The starting design was an 88-residue minibinder, modelled with its strands lying against a TNase-like domain-containing protein from Pseudomonadota. All structures and binding effects described here come from computation, not from laboratory measurement.

Target sequence: MSFRVIKGSFHIVGYSPDGDSVRFKADDLAQWNLLEGSKVRLNKHDHAQLRIEAIDTLETHYKSEHQPAEWADSATQYLLKLLGIKNTQWNDSRSRVVSADDGVPGYIITRMAERYGRPVAFVFAGETEYEDGQAIFLDNRIAKTSINFKMLAKGFAYPTFYDGLFYDLRARFAKVAIKARAAKKGVWSEDKTNSSIKIESLSDLTDEYVILPKLFRRLVTYMKAHDSFDAHAFIESLKEKQEKVLVLSDLHFTHFDNLIEIDEKGRIKLAQAPENLVFLS

Starting binder sequence: MEIEIFIVILLPELGGKRFFILIIPGDFAVIIDEDLNYKIQALSPDEDKIEPIKELVEKIAKDPKLRKLIAQGKEREIAEYIEKKFFK

Predicted complex (target, then binder):
Amino acid sequence: MSFRVIKGSFHIVGYSPDGDSVRFKADDLAQWNLLEGSKVRLNKHDHAQLRIEAIDTLETHYKSEHQPAEWADSATQYLLKLLGIKNTQWNDSRSRVVSADDGVPGYIITRMAERYGRPVAFVFAGETEYEDGQAIFLDNRIAKTSINFKMLAKGFAYPTFYDGLFYDLRARFAKVAIKARAAKKGVWSEDKTNSSIKIESLSDLTDEYVILPKLFRRLVTYMKAHDSFDAHAFIESLKEKQEKVLVLSDLHFTHFDNLIEIDEKGRIKLAQAPENLVFLS
Amino acid sequence: MEIEIFIVILLPELGGKRFFILIIPGDFAVIIDEDLNYKIQALSPDEDKIEPIKELVEKIAKDPKLRKLIAQGKEREIAEYIEKKFFK
Repeated sequence: MSFRVIKGSFHIVGYSPDGDSVRFKADDLAQWNLLEGSKVRLNKHDHAQLRIEAIDTLETHYKSEHQPAEWADSATQYLLKLLGIKNTQWNDSRSRVVSADDGVPGYIITRMAERYGRPVAFVFAGETEYEDGQAIFLDNRIAKTSINFKMLAKGFAYPTFYDGLFYDLRARFAKVAIKARAAKKGVWSEDKTNSSIKIESLSDLTDEYVILPKLFRRLVTYMKAHDSFDAHAFIESLKEKQEKVLVLSDLHFTHFDNLIEIDEKGRIKLAQAPENLVFLS
Repeated sequence: MEIEIFIVILLPELGGKRFFILIIPGDFAVIIDEDLNYKIQALSPDEDKIEPIKELVEKIAKDPKLRKLIAQGKEREIAEYIEKKFFK
């Protein structure tokens, strides 16, 4: 299972990009046939929705909800800056890009598409001397130059690892995220992922608490289905999802709900640092 | 038996040892250390699957080429070798 270089262009006009997902048009659509996993899903413009490997950024449009806008929007803007996309104009509701200098050249290094047909990719701006479709050994010398790595290094993304990410890459990406957290860069200046938080309404999630986007998505899904937050009922809803996770520090295979702690005041926290987790796709 | 394979090798957090992990669809993780000792973790017991998994892991743990690859620290070659030999 080899990584492949796929050349193309990045597109945002008519879409709602966030800091960990962007549309990509391959120069040669046949290159998608080189990937393992699900068949790559293309829209009517032959654009694929990328999943940017190893990172998760604050949500801007999850079930019509967003995480605190300063950081969610900053993560998106930093991604667009790194891609070289200028002059972005959003509609009034910030739900869609209405104009931008997009279609910029770049390339991805990828080996698979995940269950929704999104290529899981390391993302690079501009030109490269690699040949289109080239099989490549993706080591950390190359991966550290990726937009993925730069997003972590500046604290615009959380490390979020899935089972398809090789150890050497994951270990290096974890290290840069730990360094950014120790330096309080970006989201780490306000992060509450591993702190006890009291959730009284949806606005606590959208306006106040900066937390791991995966945890935010689970909380929003719960709160949209219920009138109020109850920490024990939330945990029960997570159990039904059976989301599998490996805790790396002791090689403990478990469900995600077992990593959420509830205190005597009904506050919750994620009991593991994000880089210590590998989620199963 | 349908098996989905995920291989993770961890060096520093567990005394500098190398490990790799097989995920078996349903609810099993098999953790194999660099000495080829193994542990099976089940999220939900299915006694019908335990013995076939043990038999598979015993074959993997006794494979002489796998021992060599682990000793050399060739993480991605371990993944490719296991898939090709045991899970085609």

The binder's Leu10, Leu14, Phe19 and Ile31 gathered around the target's Leu251, while its Ile23, Ala29 and Leu43 met the target's Phe253. Binder Gln41 hydrogen-bonded to the backbone of both those target residues, and binder Asp27 formed a salt bridge with target Lys244. The binder's first strand and third helix also reached the area around the target's Tyr167. Each mutant was built on the running best and compared with it.

## Positions 8, 18 and 76

Lysine in place of Val8, phenylalanine in place of Arg18 and tyrosine in place of Arg76 gave a large predicted loss. Val8 had only grazed the target and Arg18 had no stable contact, but Arg76, in the third helix, had formed a salt bridge with target Asp168. The mutant could not be placed reliably, leaving the cause unclear.

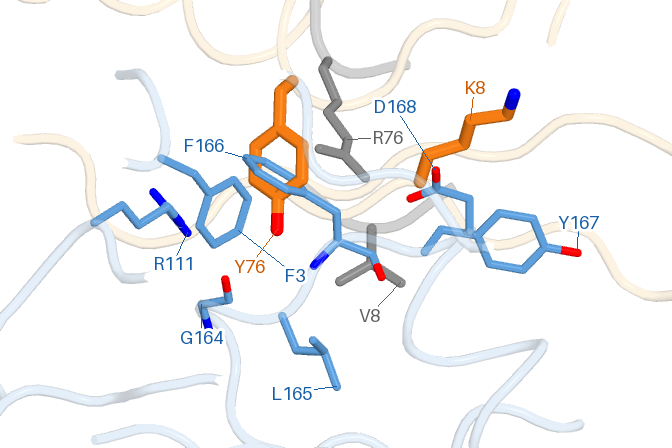
Tyr76 and Lys8 laid onto the earlier pose near target Phe166, Tyr167 and Asp168, with old side chains gray, new ones orange and target residues blue. Dashes in these pictures mark polar contacts in a single prediction; only those that persist from model to model count as bonds in the text.

## Positions 13, 18 and 48

Methionine in place of Glu13, phenylalanine in place of Arg18 and serine in place of Asp48 were computed to be strongly unfavorable. None of the original residues had touched the target consistently, yet the binding mode became uncertain. Phe18 was common to both mutants so far, making it a suspect, though it was never tested alone.

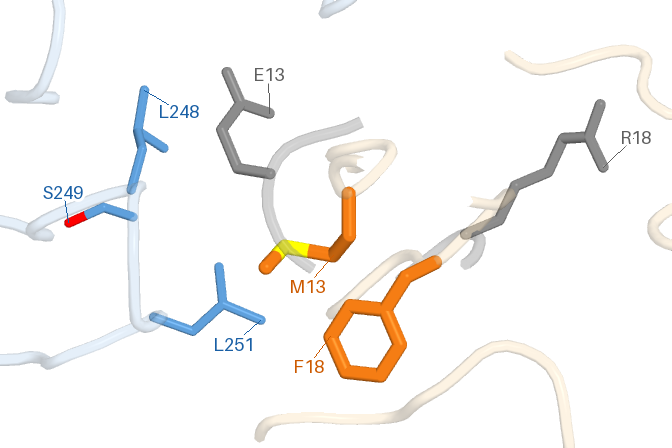
Met13 and Phe18 laid onto the earlier pose, with target Leu248, Ser249 and Leu251.

## Position 9

Glutamate in place of Ile9 produced a large predicted loss by itself. This first-strand isoleucine had only brushed the target's Tyr167 and Arg170, and the mutant had no dependable pose. Such light contacts explain little; a charge here may have disturbed hydrophobic packing that supported the strand.

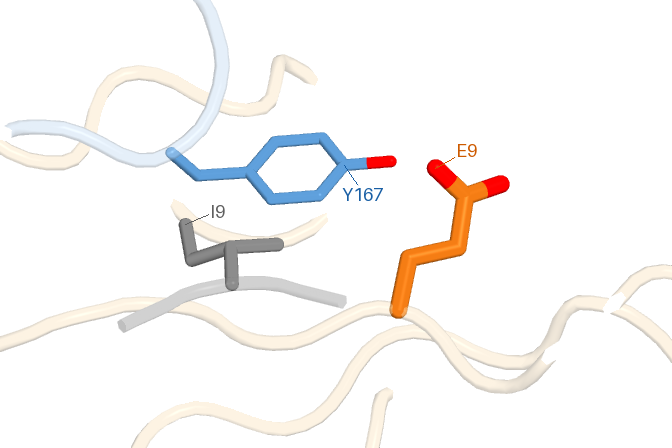
Glu9 laid onto the earlier pose near target Tyr167.

## Positions 12, 13 and 76

Alanine in place of Pro12, methionine in place of Glu13 and tyrosine in place of Arg76 brought a predicted gain, and this mutant became the running best. The pose shifted. Met13 now rested against the target's Tyr167, while Ala12 lightly touched that ring and its neighbors. Tyr76 kept contact with target Phe166 but gave up arginine's links to Phe137, Leu138 and Asp168.

Elsewhere, binder Leu11 gained a backbone hydrogen bond to target Arg170, and binder Glu75 no longer sat near the like charge of target Asp168. Nonpolar cover for the aromatic rings and reduced repulsion plausibly helped, but no single mutation could be credited.

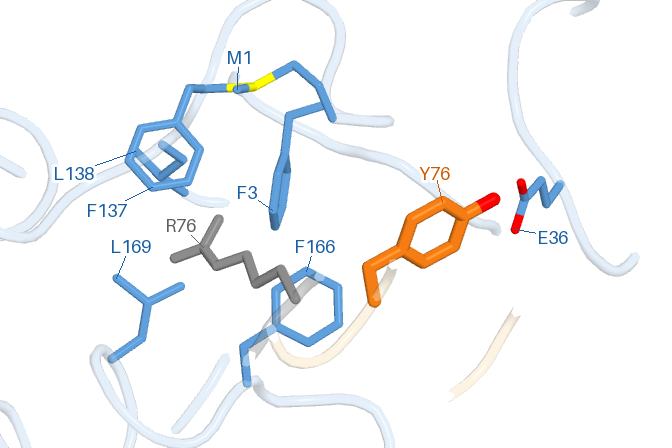
Tyrosine in place of Arg76, with target Phe137, Leu138 and Phe166.

## Positions 27 and 43

With phenylalanine in place of Asp27 and tyrosine in place of Leu43, the predicted loss was large. Asp27, on the third strand, had paired with the target's Lys244, and Leu43, in a loop, had lain against target Phe253, Thr254 and His255. No trustworthy pose emerged. Removing the charge pair or crowding the loop could each have been responsible.

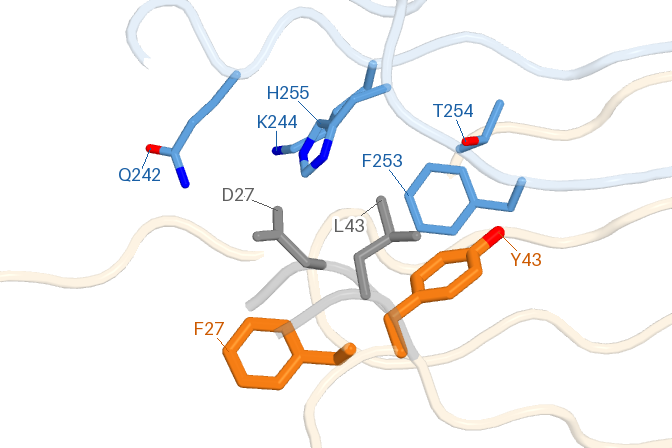
Tyr43 and Phe27 laid onto the earlier pose beside target Lys244, Phe253 and His255.

## Positions 10, 19 and 28

Glycine in place of Leu10, methionine in place of Phe19 and leucine in place of Phe28 were computed to be unfavorable. Met19 still met the target's Leu251, and Leu28 grazed target Phe253 as before. Gly10, however, lost leucine's contact with target Asp163, and the binder's Val8 and Gln41 also lost packing. Glycine offers no side chain and favors strands poorly, which may have outweighed the contacts gained elsewhere.

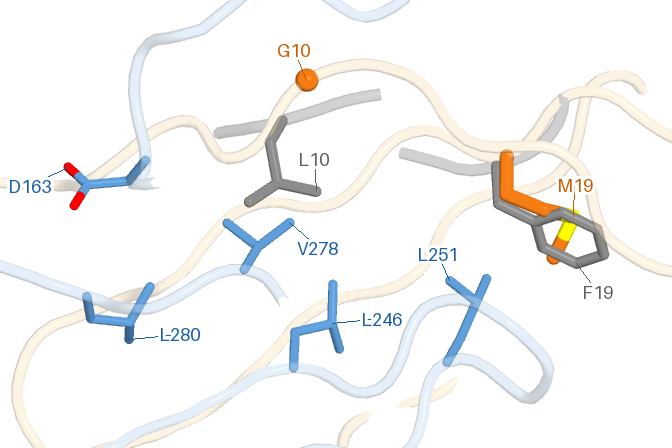
Gly10 and Met19, with target Asp163, Leu246 and Leu251.

## Positions 21, 27 and 28

A large predicted loss followed from valine in place of Ile21 and glutamate in place of both Asp27 and Phe28. Ile21, on the second strand, had leaned on the target's Leu246. Valine shortened that side chain, Glu27 lengthened the partner of target Lys244, and Glu28 replaced a ring near target Phe253 with a charge. The pose was too uncertain to separate these effects, but keeping position 27 acidic was not enough.

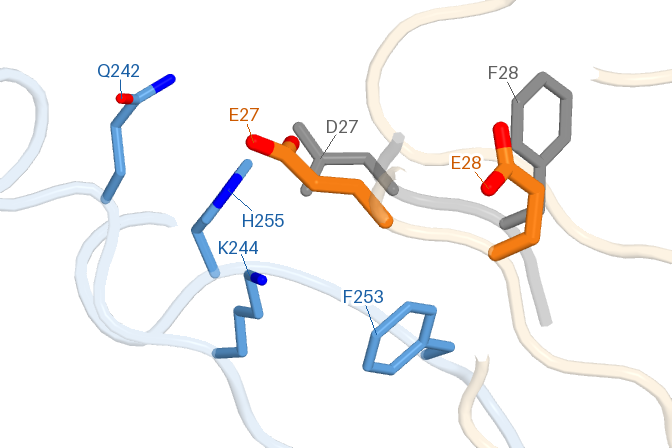
Glu27 and Glu28 near target Lys244, Phe253 and His255.

## Positions 11, 19 and 43

Asparagine in place of Leu11, with isoleucine in place of both Phe19 and Leu43, was computed to be highly unfavorable. The original residues had covered the target's Tyr167, Leu251 and Phe253, respectively, and the mutant found no convincing placement. Making one side chain polar and reshaping two others may have loosened several anchors at once.

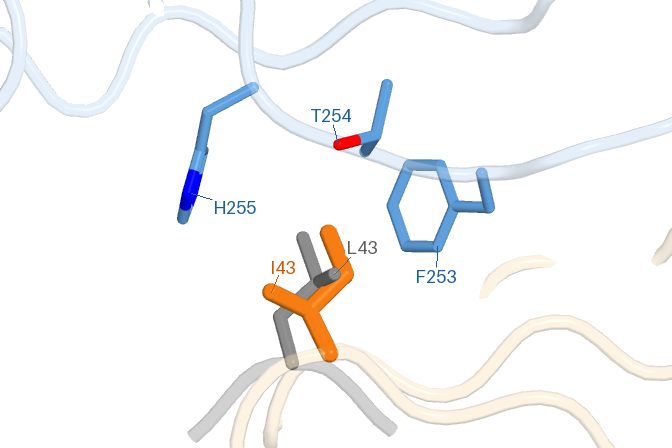
Isoleucine in place of Leu43 beside target Phe253, Thr254 and His255.

## Positions 12 and 74

Glycine in place of Ala12 and valine in place of Lys74 led to a large predicted loss. Ala12 had skimmed the target's Tyr167, Arg170, Leu248 and Leu251, whereas Gly12 reached only Tyr167. Binder Leu14 also lost target Asp250, and loop position 74 had no lasting contact either way. These modest changes hardly explain the size of the loss, though glycine may have made the first strand too flexible.

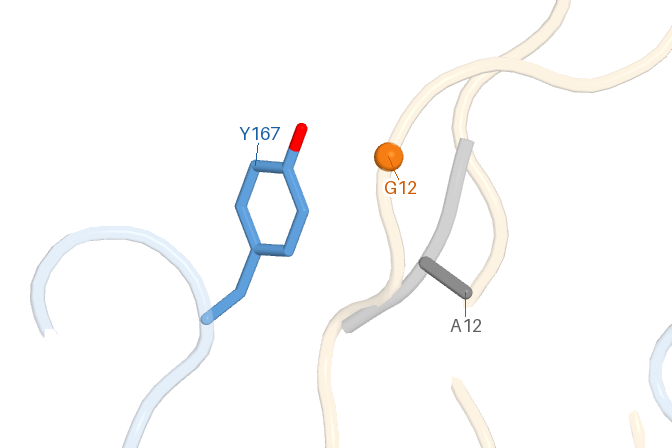
Glycine in place of Ala12 near target Tyr167, with the old binder laid onto the new pose.

## Positions 10, 43 and 74

Valine in place of Leu10, phenylalanine in place of Leu43 and glutamine in place of Lys74 were computed to be very unfavorable. Leu10 had met the target's Asp163, and Leu43 the stretch from Phe253 to His255; the mutant's position was unreliable. As with tyrosine earlier, a ring at binder position 43 may have fitted poorly, although the accompanying mutations clouded that reading.

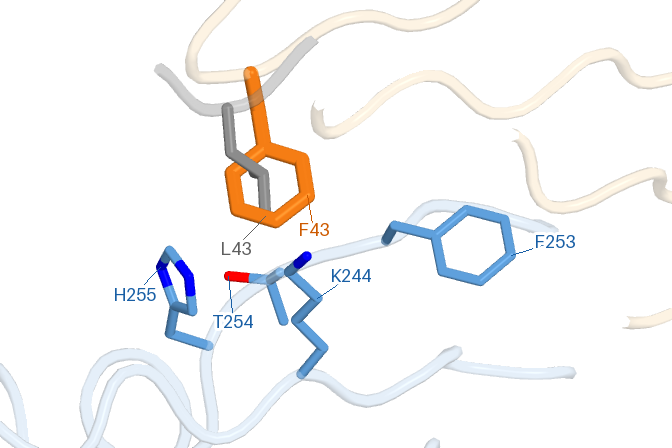
Phenylalanine in place of Leu43, with target Lys244, Phe253, Thr254 and His255.

## Positions 3, 14 and 75

Leucine in place of Ile3, lysine in place of Leu14 and glutamine in place of Glu75 were computed to be about neutral, so the running best stood. Leu3 stayed clear of the interface. Lys14 retained contact with the target's Asp250 and Leu251, probably because its long carbon chain could stand in for leucine. Gln75 preserved the hydrogen bond to the backbone of target Tyr167, which needs no charge.

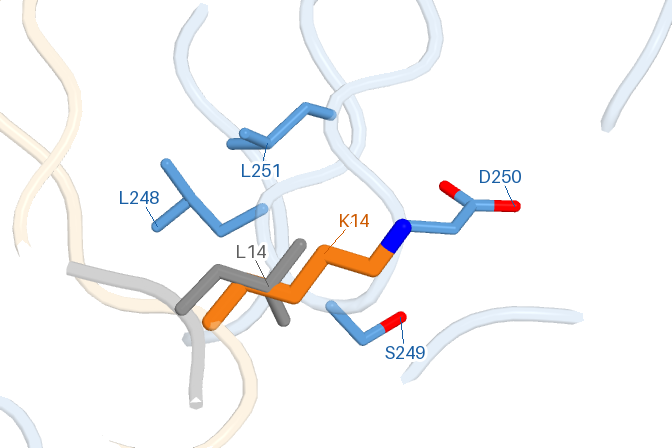
Lysine in place of Leu14 beside target Asp250 and Leu251.

## Positions 28 and 31

Lysine in place of Phe28 and arginine in place of Ile31 gave a large predicted loss. Both sat on the third strand, where Phe28 had skirted the target's Phe253 and Ile31 had pressed against target Leu251. No credible pose remained. Burying a charge against that leucine would be costly, and losing Phe28 might also have unsettled the fold.

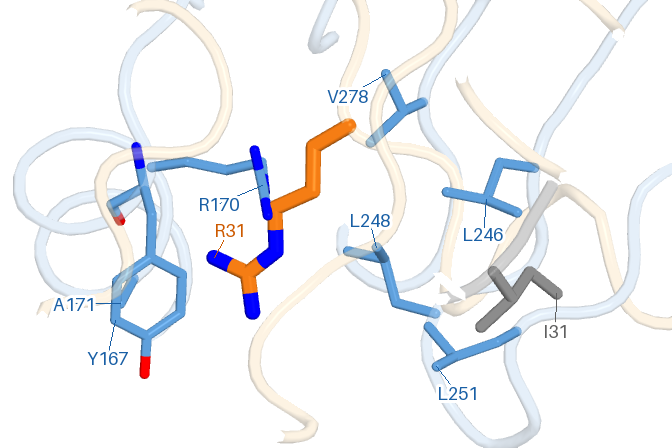
Arg31 laid onto the earlier pose near target Leu246, Leu248 and Leu251.

## Positions 8 and 14

Lysine in place of both Val8 and Leu14 was computed to be favorable, and the pair was carried forward. Lys8 kept valine's contact with the target's Asp163 and added a hydrogen bond to the backbone of Ser281, the target's terminal residue. Lys14 again lay against target Asp250 and Leu251. Both first-strand lysines put positive charge near acidic groups, a plausible benefit, though neither was tested alone. Lys8 had also appeared in the first mutant, so its value may depend on the surrounding residues.

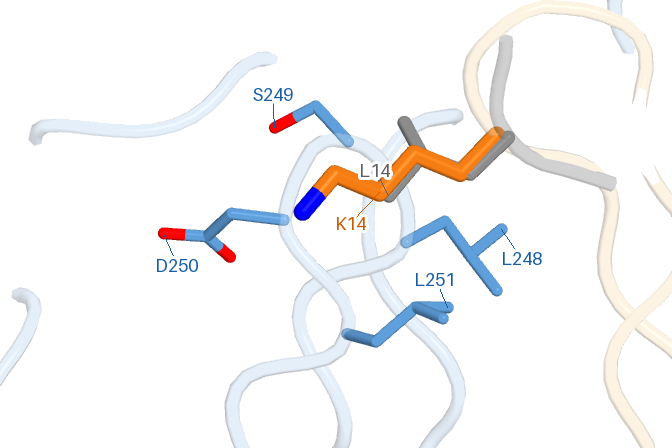
Lysine in place of Leu14, with target Leu248, Ser249, Asp250 and Leu251.

## Positions 27 and 43 revisited

For isoleucine in place of Asp27 and serine in place of Leu43, the result was a large predicted loss. Ile27 could form no salt bridge and only brushed the target's Lys244 and Phe253. The small Ser43 retained target Phe253 but lost Lys244, Thr254 and His255. Both changes thinned the same edge of the interface, which probably accounted for the loss.

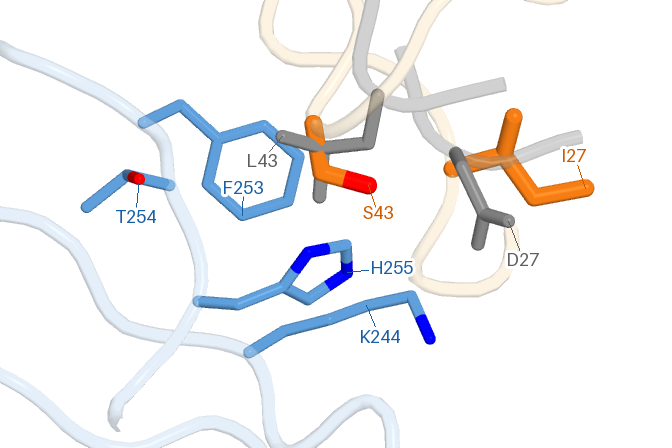
Ser43 and Ile27 beside target Lys244, Phe253, Thr254 and His255.

## Position 83

Arginine in place of Glu83 yielded a predicted gain and was kept. Neither residue at this third-helix position made lasting contact with the target. Elsewhere, binder Leu10 traded target Asp163 for the nonpolar Val278, and binder Leu43 lost target Lys244. Direct contacts did not explain the gain; the charge reversal may have acted through the helix or through long-range electrostatics.

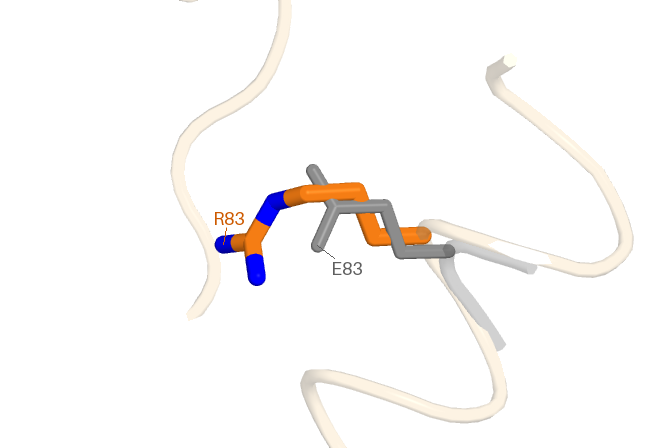
Arginine in place of Glu83, with no target residue close enough to be drawn.

## The resulting design

The best design overall carried Lys8, Ala12, Met13, Lys14, Tyr76 and Arg83, a large predicted gain over the start. Its interface was modelled with confidence and included a salt bridge from binder Lys8 to target Asp163.

Final binder sequence: MEIEIFIKILLAMKGGKRFFILIIPGDFAVIIDEDLNYKIQALSPDEDKIEPIKELVEKIAKDPKLRKLIAQGKEYEIAEYIRKKFFK

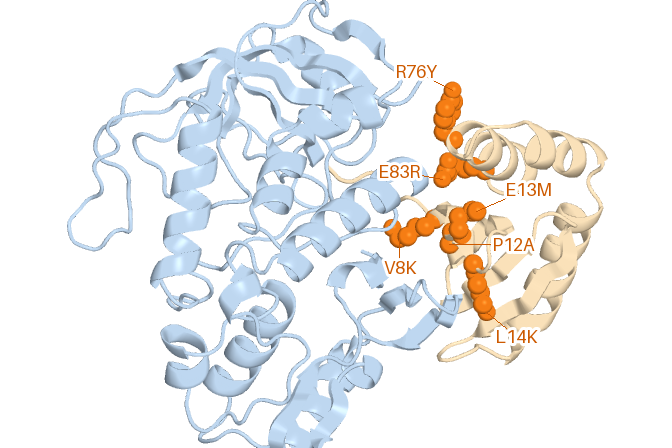
The whole final complex, with the target pale blue, the binder pale orange and side chains that differ from the start as orange spheres.

The predictions favored a nonpolar center, with binder Phe19, Ile21, Ile23, Ala29 and Ile31 covering the target's Leu246, Leu251 and Phe253, and binder Gln41 hydrogen-bonding to the backbone there. Around the target's Phe166 and Tyr167, they favored the hydrophobic or aromatic side chains of binder Leu11, Met13 and Tyr76. At the rim, they favored complementary charges: binder Asp27 for target Lys244, and lysines at binder positions 8 and 14 near target Asp163 and Asp250. Arginine was preferred to glutamate at binder position 83.

Every mutant that replaced the binder's Asp27 or Leu43 was a large predicted loss. The predictions also argued against glycine at binder positions 10 and 12, charged replacements for Ile9, Phe28 or Ile31, and phenylalanine at position 18. Of these warnings, only the one against glutamate at position 9 rested on a mutation tested alone.